Scientist: The target is a blue (type 1) copper domain-containing protein from Chloroflexota.

Target sequence: MFVFKKMYAGLIAVGLLLTACGGQTAAKVENVTITLTEFGVKSSVTDFKVGIPYRFNVTNNGSIAHEIMLMPPLTEDAIGMGMDTGALDEMALAMIEADELTPGATKSFDYTFNETAPAGTLEFACHIPGHYEAGMNLPITVK

Starting minibinder: DEEERRRRRIRREIEEILRLLIRAAEKVDPGSEEYKEMVDYIIIVDYMLENGKDLERLLRFLKSKNVQREIRRILGR

Predicted structure:
């Protein structure tokens, strides 16, 4: 067991040295603009690709706080029961909480998709109580 | 006809809950978290009544145990 760890550590160290420490900052990030309103989500891109580093720039153009969560759509059963906030957090691949997206705020996060997502399996949504039910979601795809 | 009557009944139920939300907001301190919550629900209701879509979904949300418990707690019922 311990012999395998030492061998892997050596390979990892060599690989990191050959890739140079500055390589991470040279990758060009694709910017995506997301705009929140009462009660909608708009994005400059809705068809994403696996392996592309995206920067999501989220602006709240509304008059009340909103959030954004990258996650699967809720089922009709989950909508009717009022989802627990802890369960929603565990489903989210990325999020910006409402206390960071007050009216007029702009916040950013970086995200790279690691797997495909066909239509109907992934969306951006606001899950502040009542906002999702008002239709505050934007379906996306990843290929 | 039948669907239009159902939509009108749903709208009427939502409007009745809207009146309770307004009364609840009037009973609490405007600086309180309860006030912010009631006002947020009022804004959602006004929006969806004006846009006319998914009113069954809105009514189901407003009648959920969490929302109804908060309204009753504030109104003392």
């Amino acid at each position: 067991m311990f012999v395998f760890k030492k061998m892997y550590a050596g390979l990892i160290a060599v690989g990191l040295l050959l890739t140079a420490c500055g390589g991470q900052t040279a990758a060009k990030v694709e910017n995506v603009t997301i705009t929140l309103t009462e009660f909608g989500v708009k994005s400059s891109v809705t068809d994403f690709k696996v392996g592309i580093p995206y920067r999501f720039n989220v602006t709240n153009n509304g008059s009340i706080a909103h959030e954004i969560m990258l996650m699967p759509p809720l089922t009709e059963d989950a909508i009717g029961m009022g989802m627990d906030t802890g369960a929603l957090d565990e489903m989210a691949l990325a999020m910006i909480e409402a206390d960071e997206l007050t009216p007029g705020a702009t916040k950013s996060f970086d995200y790279t998709f690691n797997e495909t997502a066909p239509a109907g399996t992934l969306e951006f949504a606001c899950h502040i109580p009542g906002h999702y039910e008002a239709g505050m979601n934007l379906p996306i795809t990843v290929k | 006809d039948e669907e239009e009557r159902r939509r009108r009944r749903i709208r009427r139920e939502i409007e009745e809950i809207l009146r309770l939300l307004i009364r609840a907001a009037e009973k609490v301190d405007p600086g309180s978290e309860e006030y912010k919550e009631m006002v947020d629900y009022i804004i959602i209701v006004d929006y969806m009544l004006e846009n006319g879509k998914d009113l069954e979904r809105l009514l189901r949300f407003l009648k959920s145990k969490n929302v109804q418990r908060e309204i009753r707690r504030i109104l003392g019922r």

All structures and outcomes here are computed predictions, not measurements.

The first variant carries M48V and D54N. Binder M48 rests on target A134, while loop residue D54 has no steady partner. Might it be expected to bind more poorly?

Colleague: No, it should bind far better, and becomes the incumbent. V48 still meets A134, and N54 hydrogen-bonds to that residue's backbone. An amide can donate a hydrogen bond where a carboxylate cannot, which may help, though both substitutions arrive together.

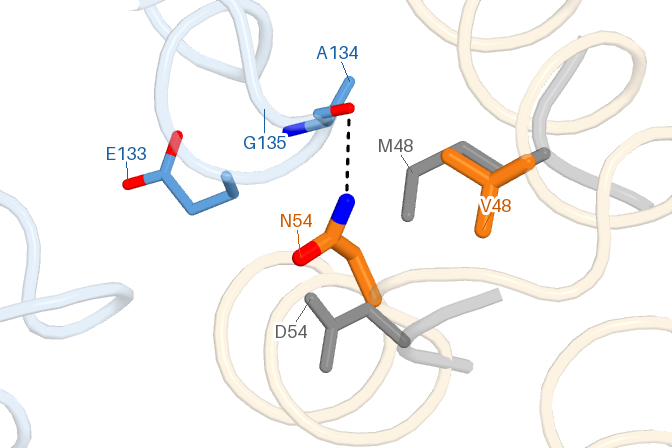
M48V and D54N near target E133, A134 and G135, with old side chains gray, new ones orange and target residues blue. Here and below, any dashes link polar atoms that lie close in one sampled model; the text goes by what most predictions agree on, which may be fewer bonds.

Scientist: Binder L58 grazes target E133, and binder N66 grazes target G82. What do L58W and N66T do to the complex?

Colleague: They are predicted to weaken it greatly. W58 and T66 hydrogen-bond to the backbones of target G130 and M81, respectively, but binder R60 loses a backbone bond to target I79. Accommodating the bulky indole may be costly.

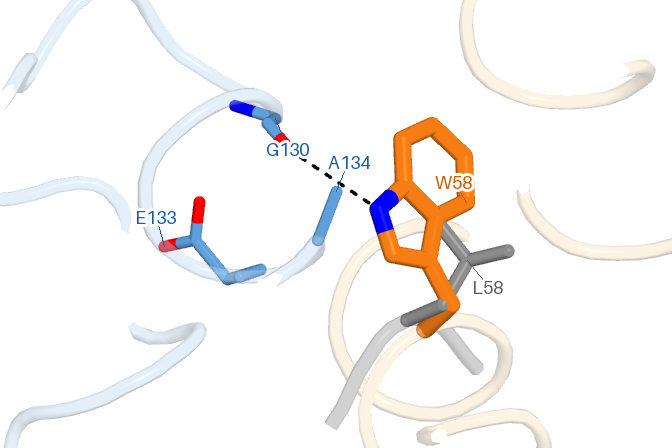
L58W beside target G130, E133 and A134.

Scientist: Binder Y41 brushes target P129, and R60 binds target E76 and I79. Is complex formation favoured by Y41Q with R60Q?

Colleague: Strongly disfavoured, by prediction. Both glutamines find backbone hydrogen bonds, but target E76 loses its salt bridges to binder R57 and R60. Neutral contacts probably cannot make up for both.

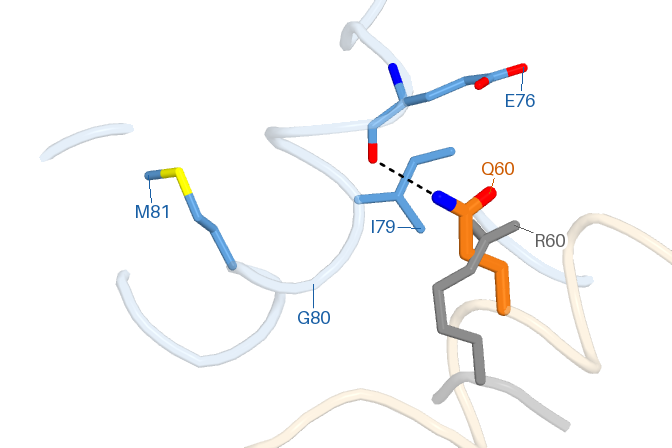
R60Q near target E76, I79, G80 and M81.

Scientist: Binder Y47 lies against target E38 and F39, and N54 holds target A134. Should I expect Y47M with N54L to boost binding?

Colleague: No, expect a steep decline. No reliable binding arrangement emerges, so any explanation is tentative, but methionine lacks the ring and leucine cannot hydrogen-bond through its side chain.

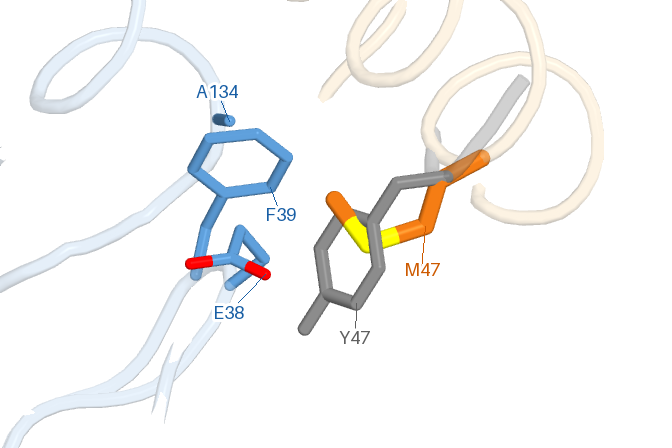
Y47M, overlaid on the earlier pose, near target E38, F39 and A134.

Scientist: Binder I43 contacts target F39, and L58 skims target E133. How does binding shift with I43F and L58R?

Colleague: Sharply downward in the prediction, again without a trustworthy pose. Either larger side chain might crowd the interface, but there are no dependable contacts to judge from.

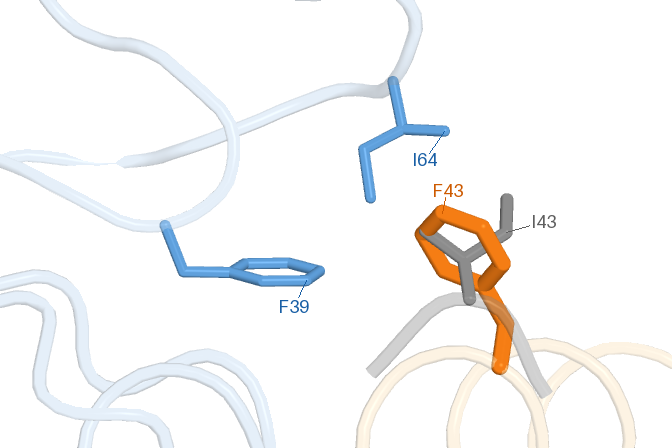
I43F near target F39 and I64.

Scientist: Binder D40 just reaches target I64, and L58 just reaches target E133. Might D40E with L58T bind more poorly?

Colleague: No, it should bind better, and becomes the incumbent. E40 settles against I64, perhaps through its extra methylene. T58 stays peripheral, and binder R57 regains an earlier contact with E133. Neither substitution can take sole credit.

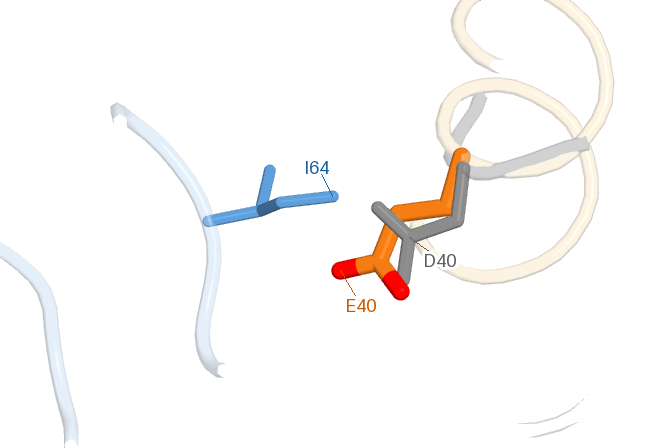
D40E beside target I64.

Scientist: Binder N54 bonds to target A134, and F61 covers target P129, G130 and E133. What do N54D and F61L do?

Colleague: They greatly weaken the predicted complex. D54 lets go, L61 moves toward target E76 and Y132, and the binder shifts, losing I43's contact with target F39. The amide and ring may both help position it.

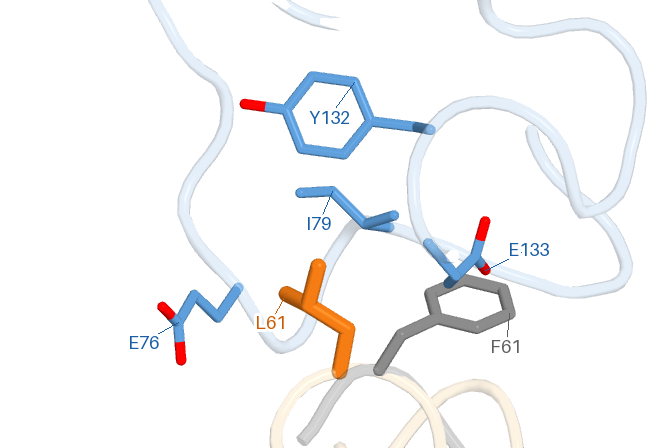
F61L near target E76, I79, Y132 and E133, with the old binder overlaid on the new pose.

Scientist: Binder R57 and R60 both form salt bridges with target E76. Is association favoured by R57Y with R60E?

Colleague: It is predicted to be disfavoured. Y57 keeps contact with target I79 and E133, but E60 only brushes target G80. Both bridges disappear, and the new negative charge may repel E76.

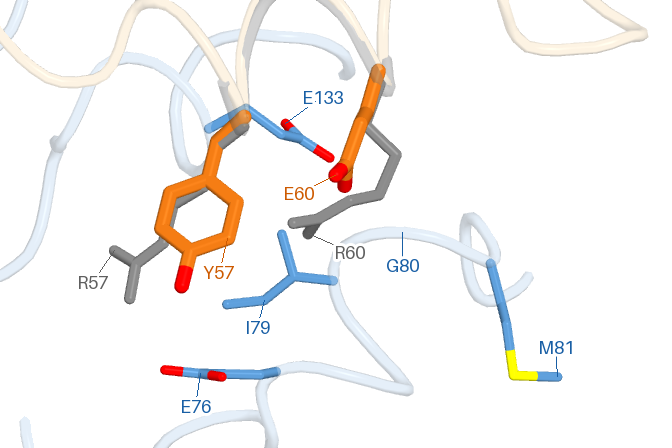
R57Y and R60E near target E76, I79, G80, M81 and E133.

Scientist: Should I expect a boost from Y47F with R57Y? Binder Y47 touches target E38 and F39, and R57 touches target E76, I79 and E133.

Colleague: No, expect little change, so the incumbent stays. F47 keeps both contacts, suggesting the hydroxyl is dispensable. Y57 hydrogen-bonds to E76 and keeps the other partners. This points to R60E as the main liability in the previous variant.

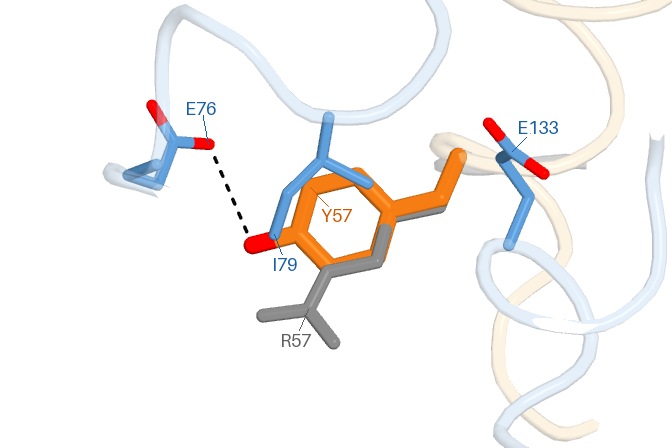
R57Y beside target E76, I79 and E133.

Scientist: How does binding shift with R57K and F61M, replacing a binder arginine paired with target E76 and the ring over target P129?

Colleague: The prediction shifts downward. K57 misses E76 despite its charge, and M61 loses P129 while keeping target G130 and E133. Side-chain shape seems to matter, though either substitution could be responsible.

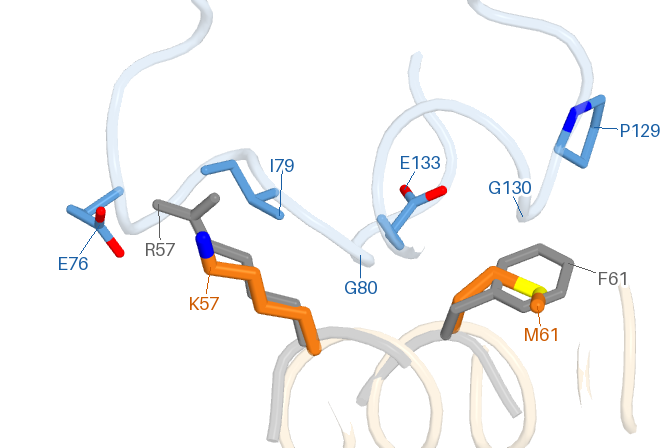
F61M and R57K near target E76, I79, P129, G130 and E133.

Scientist: Binder R57 spans target E76, I79 and E133, while T58 grazes target E133 and A134. Might R57G with T58L bind more poorly?

Colleague: Yes, much poorer binding is expected. G57 and L58 hardly reach E133, and binder R60 loses its backbone bonds to E76 and I79. Glycine removes the side chain and may also loosen the helix carrying R60.

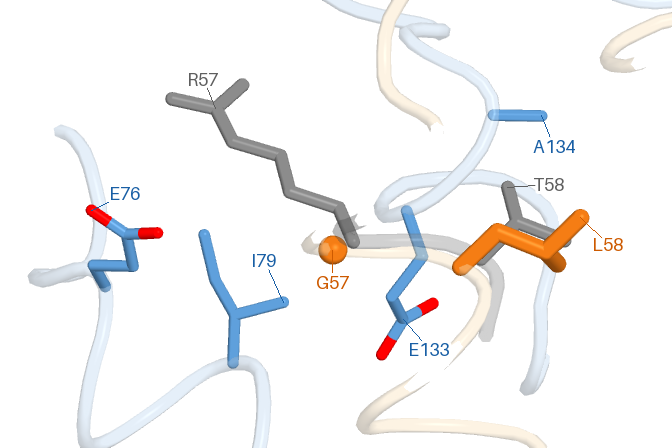
R57G and T58L near target E76, I79, E133 and A134.

Scientist: Binder E40 leans on target I64, and F61 on target P129, G130 and E133. What do E40V and F61S do?

Colleague: They weaken the modelled complex greatly. V40 has no steady partner, and S61 keeps only E133, with a hydrogen bond. The binder shifts, as in the F61L variant, suggesting that the ring helps seat it.

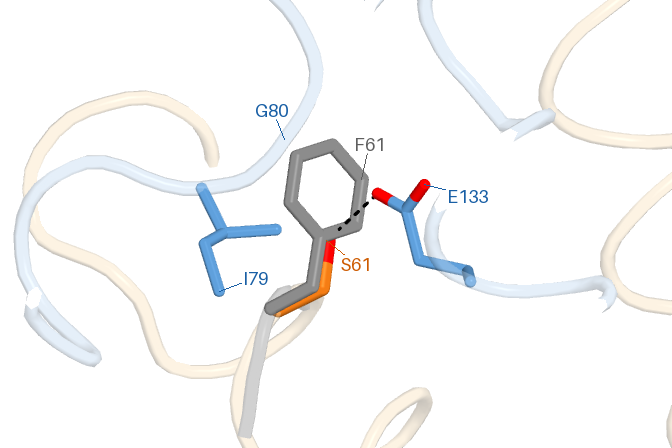
F61S near target I79, G80 and E133, with the old binder overlaid on the new pose.

Scientist: Binder I44 nestles against target F39, G130 and H131, and Y47 against target E38 and F39. Is association favoured by I44Y with Y47W?

Colleague: Heavily disfavoured, in the prediction. Both new rings reach target A134, and W47 bonds to E38's backbone, but Y44 loses H131 and binder E40, I43 and V48 lose their contacts. The added bulk probably displaces these neighbours.

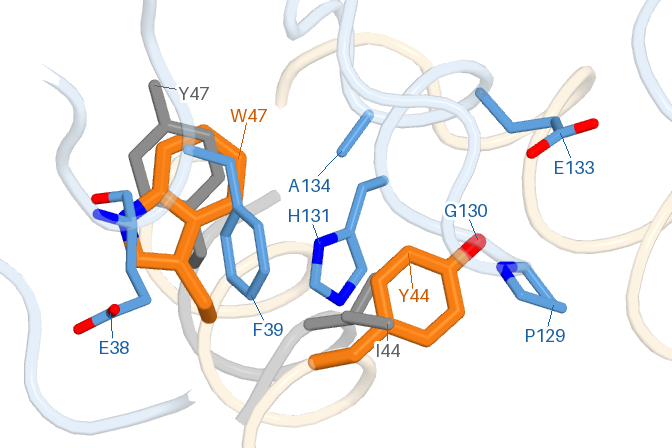
I44Y and Y47W near target E38, F39, G130, H131 and A134.

Scientist: Should I expect a boost from Y47H with T58I? Binder Y47 meets target E38 and F39, and T58 skims target E133 and A134.

Colleague: No, expect about the same binding. H47 keeps only F39, I58 sits more firmly on E133 and A134, and binder E40 leaves target I64. Gains and losses may cancel, and the incumbent stays.

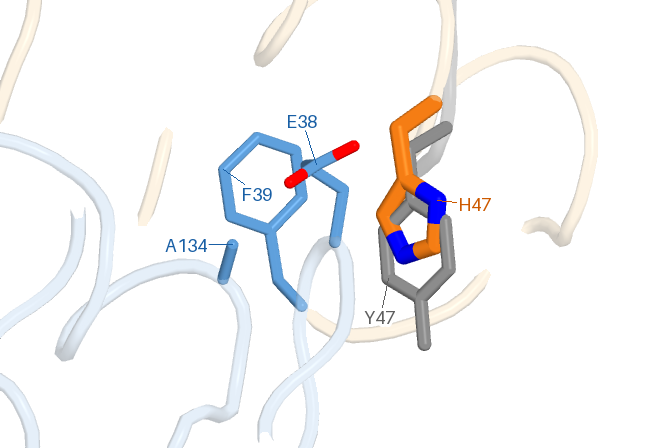
Y47H near target E38, F39 and A134.

Scientist: How does binding shift if Y47H comes with I44V, trimming the binder residue against target F39, G130 and H131?

Colleague: It hardly shifts in the prediction. V44 loses H131, H47 again keeps only F39, and target I64 trades binder E40 for I43. Slightly smaller residues seem tolerable here while F39 stays covered.

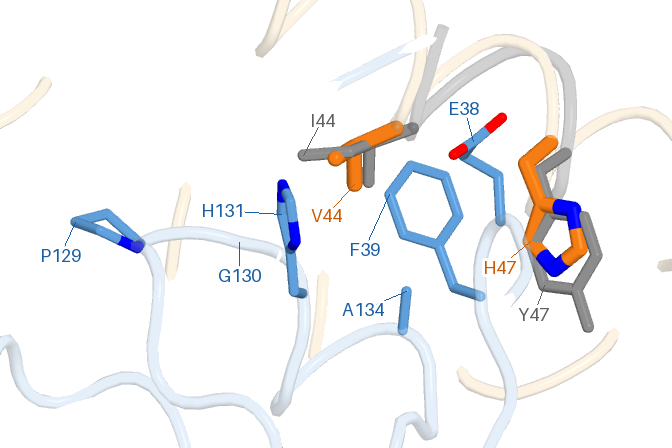
I44V and Y47H near target E38, F39, G130 and H131.

Scientist: Binder E40 touches target I64, and R57 pairs with target E76. Might E40N with R57Y bind more poorly?

Colleague: No, binding should be similar, leaving the incumbent in place. N40 instead hydrogen-bonds to target H131 and the backbone of target P129, while Y57 again bonds to E76. Neither original charge appears essential.

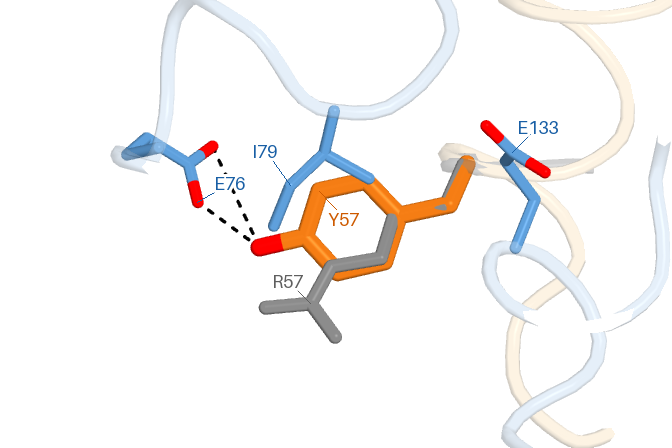
R57Y near target E76, I79 and E133.

Scientist: Binder V48 and N54 both contact target A134. What does reverting them, with V48M and N54D, do?

Colleague: It greatly weakens the predicted complex. M48 still touches A134, but D54 loses the hydrogen bond. Every variant replacing N54 fares much worse, which implicates that bond, although N54 never changes alone.

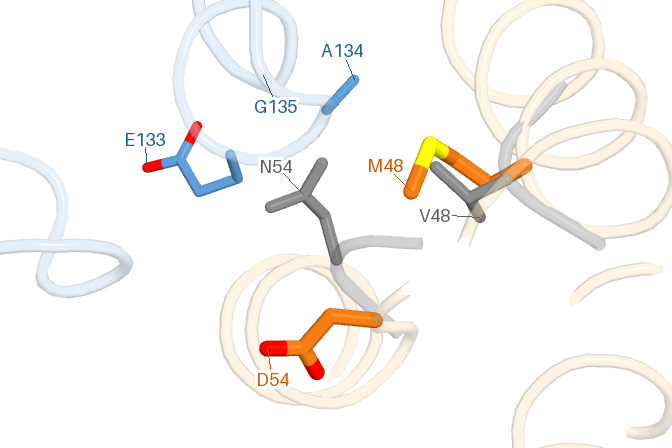
N54D and V48M near target E133, A134 and G135.

Scientist: Binder R57 and R60 share target E76, and R60 also reaches target I79, G80 and M81. Is association favoured by R57K with R60Y?

Colleague: Disfavoured, the prediction says. K57 keeps only target E133 and Y60 only G80. Leaving E76 and I79 without these partners probably explains the decline.

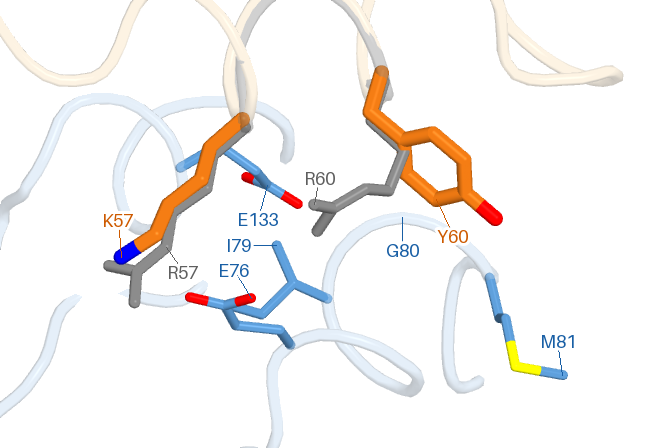
R60Y and R57K near target E76, I79, G80, M81 and E133.

Scientist: Which design comes out best overall?

Colleague: The incumbent carrying D40E, M48V, D54N and L58T, predicted to bind far better than the start, with a confidently modelled interface.

Final sequence: DEEERRRRRIRREIEEILRLLIRAAEKVDPGSEEYKEMVEYIIIVDYVLENGKNLERTLRFLKSKNVQREIRRILGR

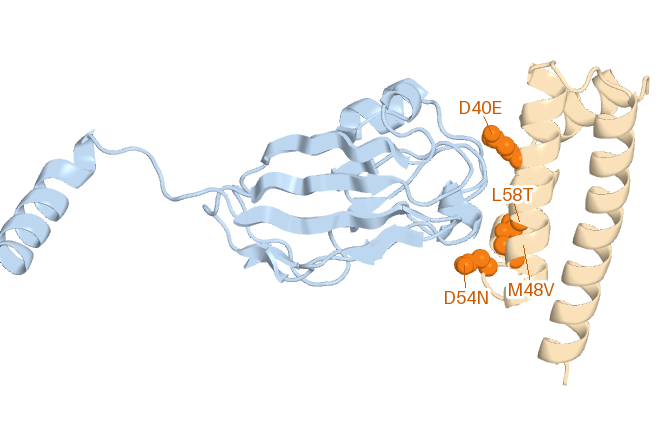
The final complex, with the target pale blue, the binder pale orange and side chains differing from the start as orange spheres.

Scientist: What does this target want from a binder?

Colleague: The predictions favour three polar anchors on the binder: asparagine at 54 for the backbone of target A134, arginine at 60 for target E76 and I79, and arginine or tyrosine at 57, also reaching E76. They favour phenylalanine at 61 over target P129, G130 and E133.

Around target F39, they favour isoleucine at binder position 43, isoleucine or valine at 44, and a single ring at 47, with valine at 48 against target A134. Position 40 accepts glutamate or asparagine, and 58 accepts threonine or isoleucine.

Since the substitutions come in pairs, individual attributions remain inferences. Still, the predictions argue against extra bulk at 43, 44, 47 and 58, acids at 54 or 60, lysine or glycine at 57, and losing the ring at 61, even when a new hydrogen bond comes in exchange.